# An antibody against a phage tail assembly protein

An arginine stands on one helix of this target, a phage tail assembly protein from Caulobacteraceae. In the starting design, both chains of an antibody Fv reached it: the heavy chain (HC) at its side chain and the light chain (LC) at its backbone.

Target sequence: MTDTVFTTVEFEEGFKRGDETITKVQLRRPMAGELRGLSTMDVIRQEYAAIEKLTPRISMPALTIADVANLSAPDFLELGNAIADFFMSRQSREKAGL

Starting design: VH: QVQLQQSGAELVKPGASVKLSCKASGYTSTFNFIYWVKQRPGQGLEWIGEILPQFDTTNFNEKFKSKATLTVDKSSSTAYMQLSSLTSEDSAVYYCTRRRDYFYWGQGTLVTVSA VL: DIQMTQSPASLSVSVGETVTITCRASENAYLQLAWYQQKQGKSPQLLVYAVYILKDGVPSRFSGSGSGTQYSLKINSLQSEDFGSYYCQHRASGRLTFGGGTKLEIK

Folding the sequences together gives this model.
Amino acid sequence: MTDTVFTTVEFEEGFKRGDETITKVQLRRPMAGELRGLSTMDVIRQEYAAIEKLTPRISMPALTIADVANLSAPDFLELGNAIADFFMSRQSREKAGL
Amino acid sequence: QVQLQQSGAELVKPGASVKLSCKASGYTSTFNFIYWVKQRPGQGLEWIGEILPQFDTTNFNEKFKSKATLTVDKSSSTAYMQLSSLTSEDSAVYYCTRRRDYFYWGQGTLVTVSA
Amino acid sequence: DIQMTQSPASLSVSVGETVTITCRASENAYLQLAWYQQKQGKSPQLLVYAVYILKDGVPSRFSGSGSGTQYSLKINSLQSEDFGSYYCQHRASGRLTFGGGTKLEIK
């Protein structure tokens, strides 16, 4: 198994960019620079402040903090799950070894 | 489906200790926090603490920091909570719970502290 | 730490009525809120998570709403099986915070 470098999040409602509604965002795996000032435990827990701060650093198109704050609750949950999954990929290798 | 199976009821004397277990069935998971919750008879729900099995990292409600010890046996997918120096105030149902999209709960373990 | 104030503490109502239970957070809960039903002698059962997402199998007469510091659970057309205790739950910084509960009793 290899670690995921990129993943795509599909939002139900999405967010506005000009007149468009964006429902599809690519995330890259966070590197040490993107994690600066963040607790890895808070990211794994999907703490609101950690997801809000990290998302602009790794999303394409980049979400602003305001974009994250205005996501619907289901879309925010999907975003947080996708981010946490970057850390779970290493743990999935342990499960496959069973 | 992941399920949490908790150990059976305990009847213990004041001053003793008890160790409660919570076994996850289904997939083994290493990034799932395990939480413990107390409920006294007729009372609400009170968070005790959490443990992350991957790193043996714990975080406690200050009220329970000297009362509860949390551990995990990763090979058996079993979490443990030891309660020490038991008093009548510790008589309660104790739940374990873990989160993926939402919290899955064990069935609870009744602890009765009686002279 | 965030505090959750749930009201009312108890409610005596008849089958068919509409009930609203509220949780007020001492600070922004950032949509990190769930609702549970607990029957006597049973573990808490999830009704709603992420403020308004119904768990599979939960009847549509239940609905959650809210944002910021104010959140609500609404039960339309109450059924006899809906009596029991209800709790809101928030999670932040590794902590679980529960409302004090609402006991829903038959009138």

That arginine was R45, flanked on the target by M41, I44, E47 and Y48. Another target helix presented A73, P74 and L77 to the LC. Numbering runs sequentially along each chain, with no antibody numbering scheme.

All structures and outcomes here were computed, and none was measured in the lab. Each variant was built on the best design so far, called the reference, and compared with it.

## The light chain's aromatic contacts

LC Y52->W enlarged a CDR-L2 residue that rested against target P74. The model rated this an affinity-reducing change. The variant had no reliable pose, so its contacts could not be read. Aromatic rings often pair well with proline, but the bulkier indole may not have fitted here.

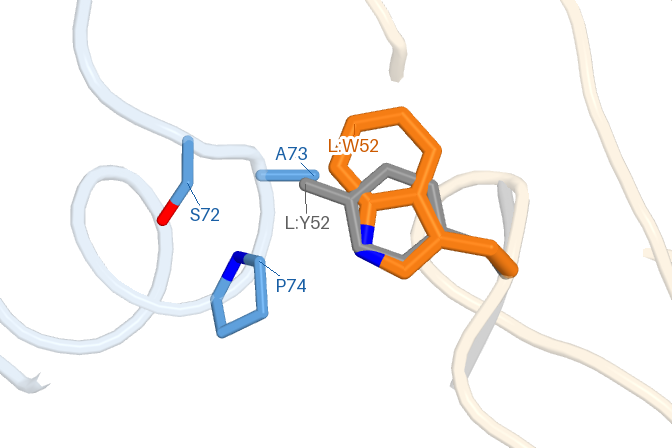
LC Y52->W overlaid on the reference pose near target S72, A73 and P74, with the old side chain gray, the new one orange and target residues blue. Throughout, dashed lines are the polar contacts of just the one model drawn; the text goes by what most predictions agree on, which may be fewer bonds.

LC Y30->F removed the hydroxyl from a CDR-L1 ring that lay against target Y48. Per the model, this probably did not alter affinity. Phenylalanine kept the contact, suggesting that the hydroxyl added little. The reference retained its tyrosine.

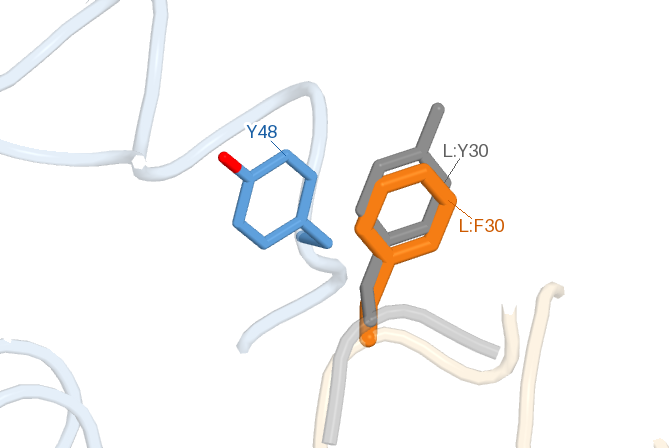
LC Y30->F beside target Y48.

## The heavy chain around M41 and R45

Consider HC F55->L, in CDR-H2, where the phenylalanine packed against target M41. It was predicted to help binding, and the variant became the reference. Leucine only grazed target M41 and I44, while LC I53 picked up a contact with target A73. The smaller side chain may have let the Fv settle differently, though the local contacts do not explain the gain.

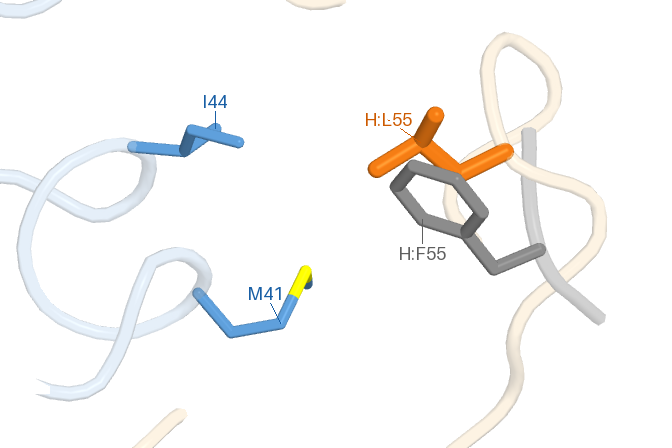
HC F55->L near target M41 and I44.

HC T57->Y put a large ring in place of a threonine that just brushed target M41. The variant underperformed the reference in predicted binding. Yet the tyrosine packed against M41 and hydrogen-bonded to target R45. These new contacts do not account for the decline, and show why a richer-looking interface need not be a better one.

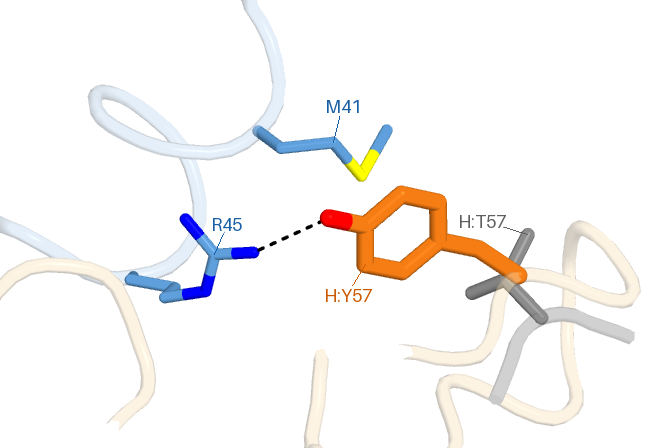
HC T57->Y beside target M41 and R45.

HC E50->T removed the glutamate that formed a salt bridge with target R45. In the modelled complex, this was a strongly affinity-reducing change, and no dependable pose emerged. Threonine is short and uncharged, so it probably left the arginine's positive charge without a partner.

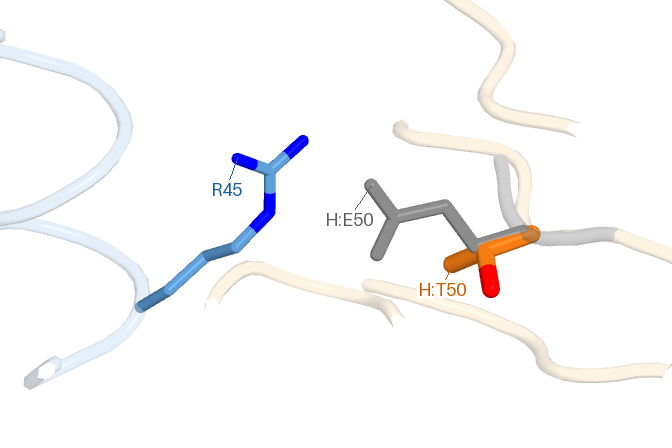
HC E50->T overlaid on the reference pose near target R45.

## Side chains facing the two helices

LC Y52->N shortened a residue that, in the current reference, packed against target A73 and hydrogen-bonded to its backbone. Per the model, this probably lowered affinity. Asparagine barely reached A73. With tryptophan also disfavored, the position seemed to suit tyrosine's particular size and shape.

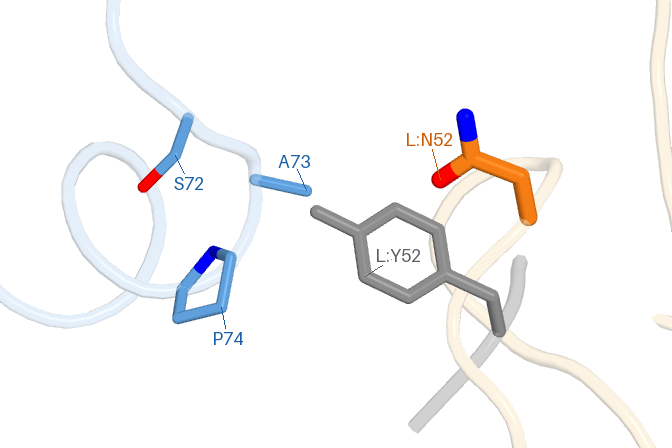
LC Y52->N near target S72, A73 and P74.

Take HC F33->M, in CDR-H1, where the ring lay across target M41, I44 and R45. It was predicted to hurt binding badly, and the model could not place the variant with confidence. A flat ring can cover both nonpolar side chains and an arginine, and flexible methionine may have been a poor substitute in this background.

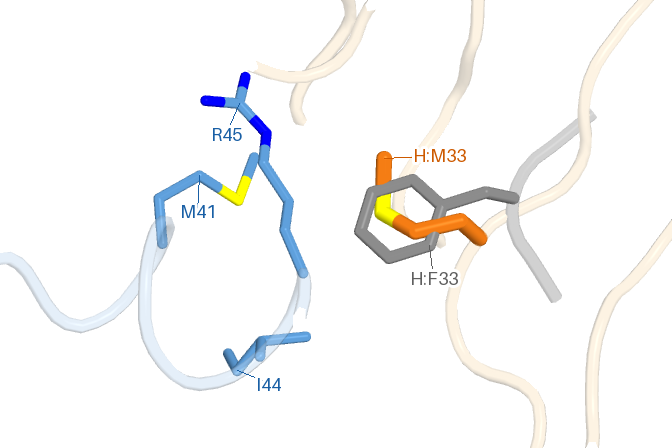
HC F33->M beside target M41, I44 and R45.

LC L31->Q and LC I53->V came together. The leucine had touched target A73 and F76, and the isoleucine target A73 and P74. This variant outperformed the reference in predicted binding, and both changes were carried forward.

LC Q31 kept the A73 contact, and LC V53 kept P74. Nearby, LC A50 now met both target residues and LC V51 met A73, while LC Y52 lost its packing and hydrogen bond there. CDR-L2 may have seated more closely on the helix, but neither change can be credited alone.

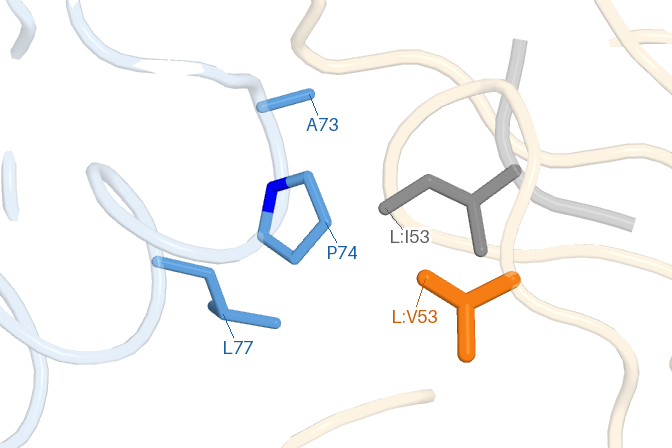
LC I53->V near target A73, P74 and L77.

HC F31->L was paired with LC Y30->K. HC F31 had initially touched target I44, F87 and M88 but by now had no stable contact, whereas LC Y30 still lay against target Y48. The pair was computed to be strongly affinity-reducing, with no trustworthy pose. Losing the ring against Y48 is a plausible cause, although the HC change may have contributed.

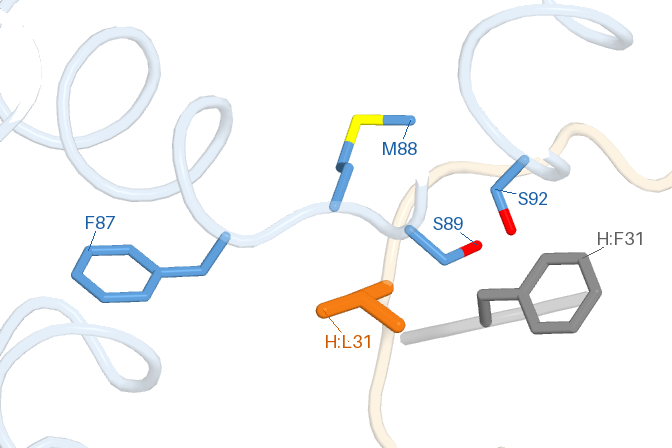
HC F31->L overlaid on the reference pose near target F87, M88, S89 and S92.

## The pocket around R45

HC F33->M returned, this time with LC R91->N. The phenylalanine covered target M41, I44 and R45, and LC R91 hydrogen-bonded to the R45 backbone. Per the model, the pair probably left affinity about the same, and it was not kept.

Methionine held only M41, and asparagine made no lasting contact. LC Q32 gained a hydrogen bond to the target Q46 backbone, while the bonds from HC D101 to target N81 and from LC S93 to target E47 disappeared. The contacts do not explain why methionine was tolerated this time. Its cost evidently depended on the surrounding sequence, which differed at LC positions 31, 53 and 91.

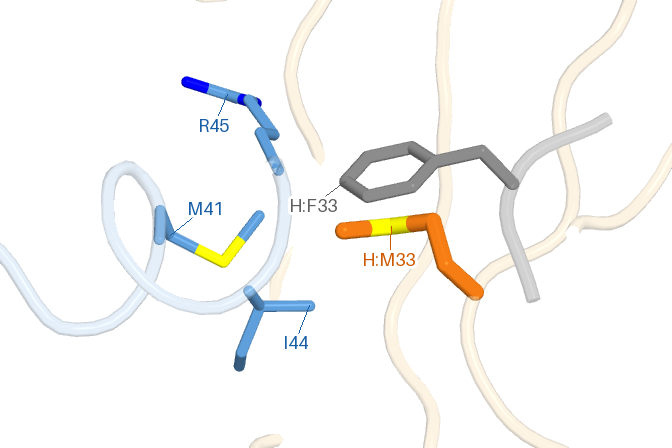
HC F33->M beside target M41, I44 and R45.

Now consider HC T57->Y alone on this reference, where the threonine still only skimmed target M41. It made no clear difference to predicted binding and was not kept. Tyrosine packed against target M41 and R45 and hydrogen-bonded to R45, but HC F33 lost touch with target I44. One contact may simply have been traded for another.

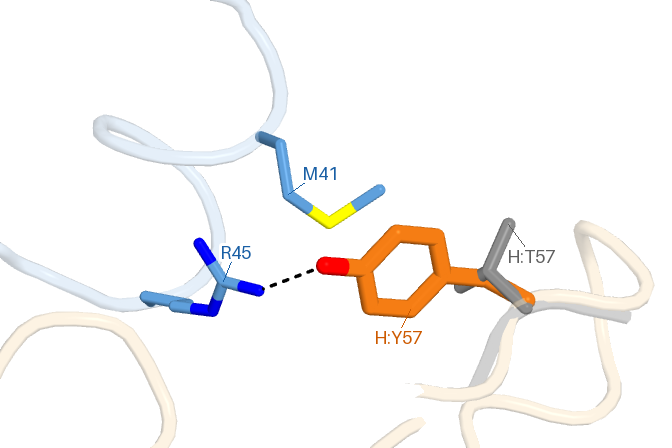
HC T57->Y near target M41 and R45.

HC L52->Y enlarged a CDR-H2 residue that packed against target M41. The variant outperformed the reference in the prediction and replaced it. Tyrosine reached both M41 and I44, probably covering this nonpolar patch more fully. In CDR-H3, HC R100 also gained a salt bridge with target D85, although HC D101 came close to the like-charged target E78.

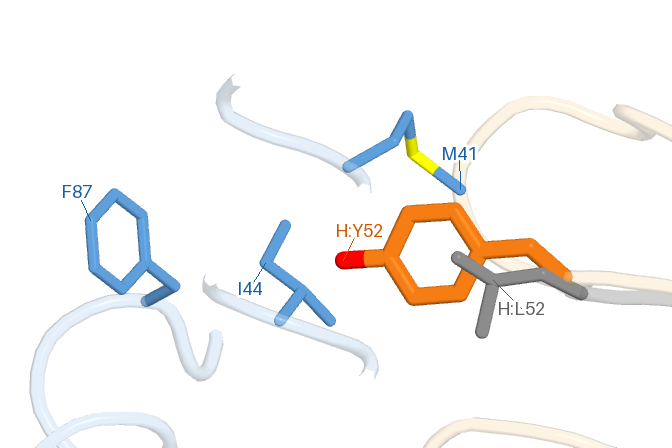
HC L52->Y beside target M41, I44 and F87.

HC F33->I and HC Y52->R replaced both rings over target M41 and I44, the first of which also touched R45. Together they were predicted to reduce affinity sharply, and no convincing pose was found. Aromatic cover was lost and a positive charge was introduced near target R45. Either could have been costly, and this variant did not separate them.

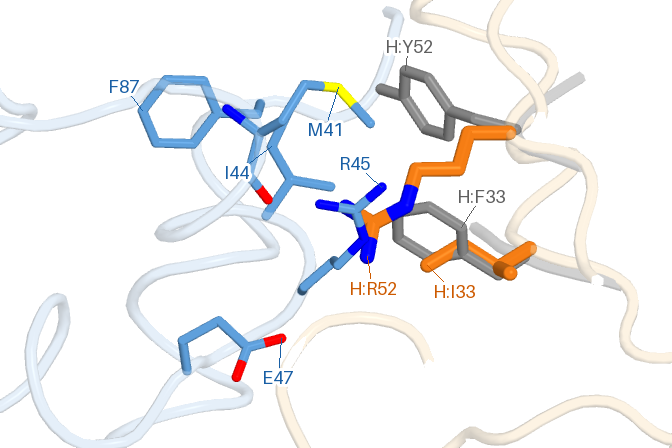
HC F33->I and HC Y52->R overlaid on the reference pose near target M41, I44, R45, E47 and F87.

HC T57->Y was then combined with LC A92->Y. The threonine had no persistent contact in this reference, and the alanine lightly touched target E47. Per the model, the pair probably lowered affinity.

HC Y57 again packed against target M41 and bonded to R45, while LC Y92 still only brushed E47. LC Q32 gained a bond to the target Q46 backbone, and HC D101 no longer sat close to target E78. None of this explains the loss or assigns it to one change, but no variant containing HC Y57 had improved on its reference.

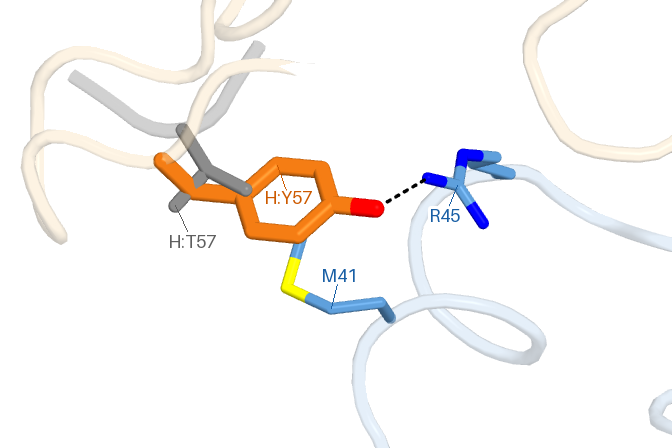
HC T57->Y beside target M41 and R45.

## In and around CDR-L1 and CDR-L2

Take LC A29->V, at a position with no steady hold on the target. It left predicted binding essentially unchanged and was not adopted. Valine made no stable contact either, which probably explains the indifference. The LC Q32 bond to the target Q46 backbone appeared again and HC D101 lost its closeness to target E78, without evident benefit.

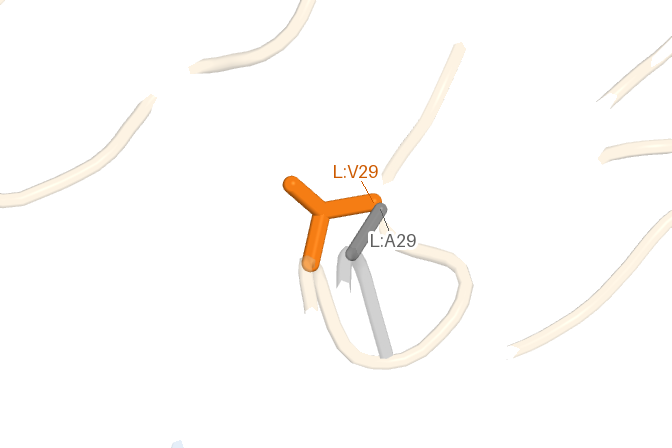
LC A29->V, with no target residue close enough to be drawn.

LC A50->L enlarged a small residue tucked against target A73 and P74. The variant fell far below the reference in predicted binding. Leucine touched A73 and L77 instead, while LC Q31 lost A73 and LC Y49 lost L77.

New contacts formed elsewhere: HC D101 with target L77, LC Y52 with target A73, and a salt bridge from LC R91 to target E47. They did not compensate. The larger side chain probably acted as a wedge where alanine had allowed a close fit.

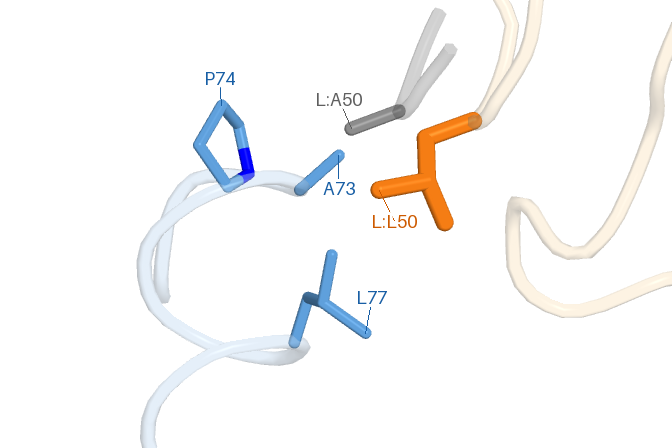
LC A50->L beside target A73, P74 and L77.

LC L33->F altered a residue with no regular target contact. The model rated it an affinity-reducing change. Phenylalanine made no steady contact either, and the only gain was HC T57 touching target M41. This position usually points into the antibody core, so extra bulk may have disturbed CDR-L1, though the contacts do not show that.

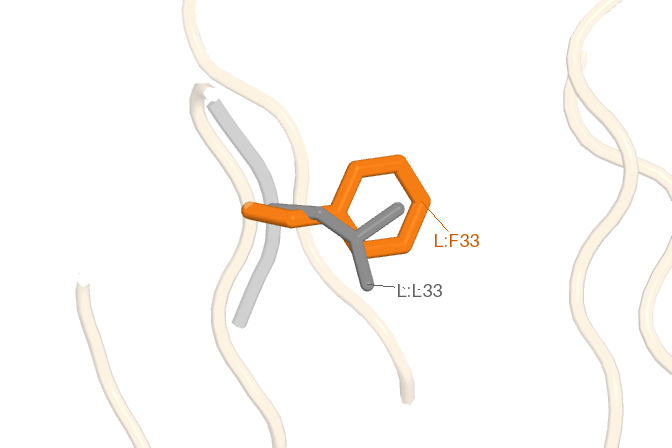
LC L33->F, with no target residue near enough to be drawn.

LC Y30->G removed the side chain lying against target Y48. Per the model, this probably lowered affinity a great deal. Glycine made no stable contact, and gains elsewhere did not make up for it: HC T57 with target M41, LC Q32 with the target Q46 backbone, and LC R91 packing against target R45. Since phenylalanine had been tolerated, the ring was the likely essential feature, though glycine may also have loosened the loop.

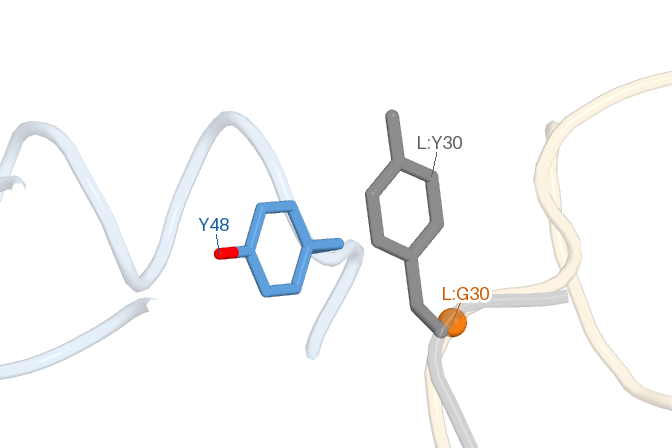
LC Y30->G near target Y48.

## What the target wants

The best design carried HC L52->Y, HC F55->L, LC L31->Q and LC I53->V. Its predicted binding was far better than that of the start, and its interface was modelled with confidence.

Final design: VH: QVQLQQSGAELVKPGASVKLSCKASGYTSTFNFIYWVKQRPGQGLEWIGEIYPQLDTTNFNEKFKSKATLTVDKSSSTAYMQLSSLTSEDSAVYYCTRRRDYFYWGQGTLVTVSA VL: DIQMTQSPASLSVSVGETVTITCRASENAYQQLAWYQQKQGKSPQLLVYAVYVLKDGVPSRFSGSGSGTQYSLKINSLQSEDFGSYYCQHRASGRLTFGGGTKLEIK

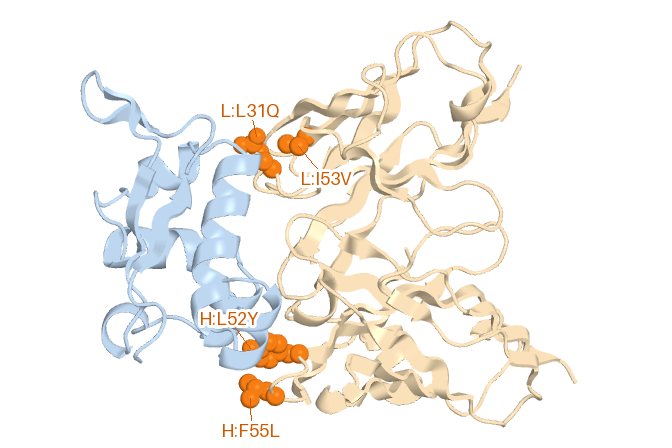
The final complex, with the target pale blue, the binder pale orange and side chains that differ from the start as orange spheres.

Around target R45, the predictions favored an acidic partner at HC E50 and aromatic cover from HC F33 and HC Y52, which also spanned target M41 and I44. Methionine at HC 33 was tolerated in only one background, and leucine did better than phenylalanine at HC 55. Target Y48 called for a ring at LC 30, with or without a hydroxyl.

At target A73 and P74, the predictions favored a close fit: small LC A50, the LC Q31 and V53 pair, and tyrosine at LC 52, which in the final model also hydrogen-bonded to target E13. Polar contacts completed the interface, though none was tested in isolation. HC R100 paired with target D85, HC D101 with N81, LC R91 with the R45 backbone, and the backbone of LC S93 and G94 with E47.

The predictions argued against removing the charge at HC 50, the ring at LC 30, or the rings at HC 33 and 52 together. They also disfavored extra bulk at LC 33, 50 and 52, and gave no reward for tyrosine at HC 57, despite the contacts it added.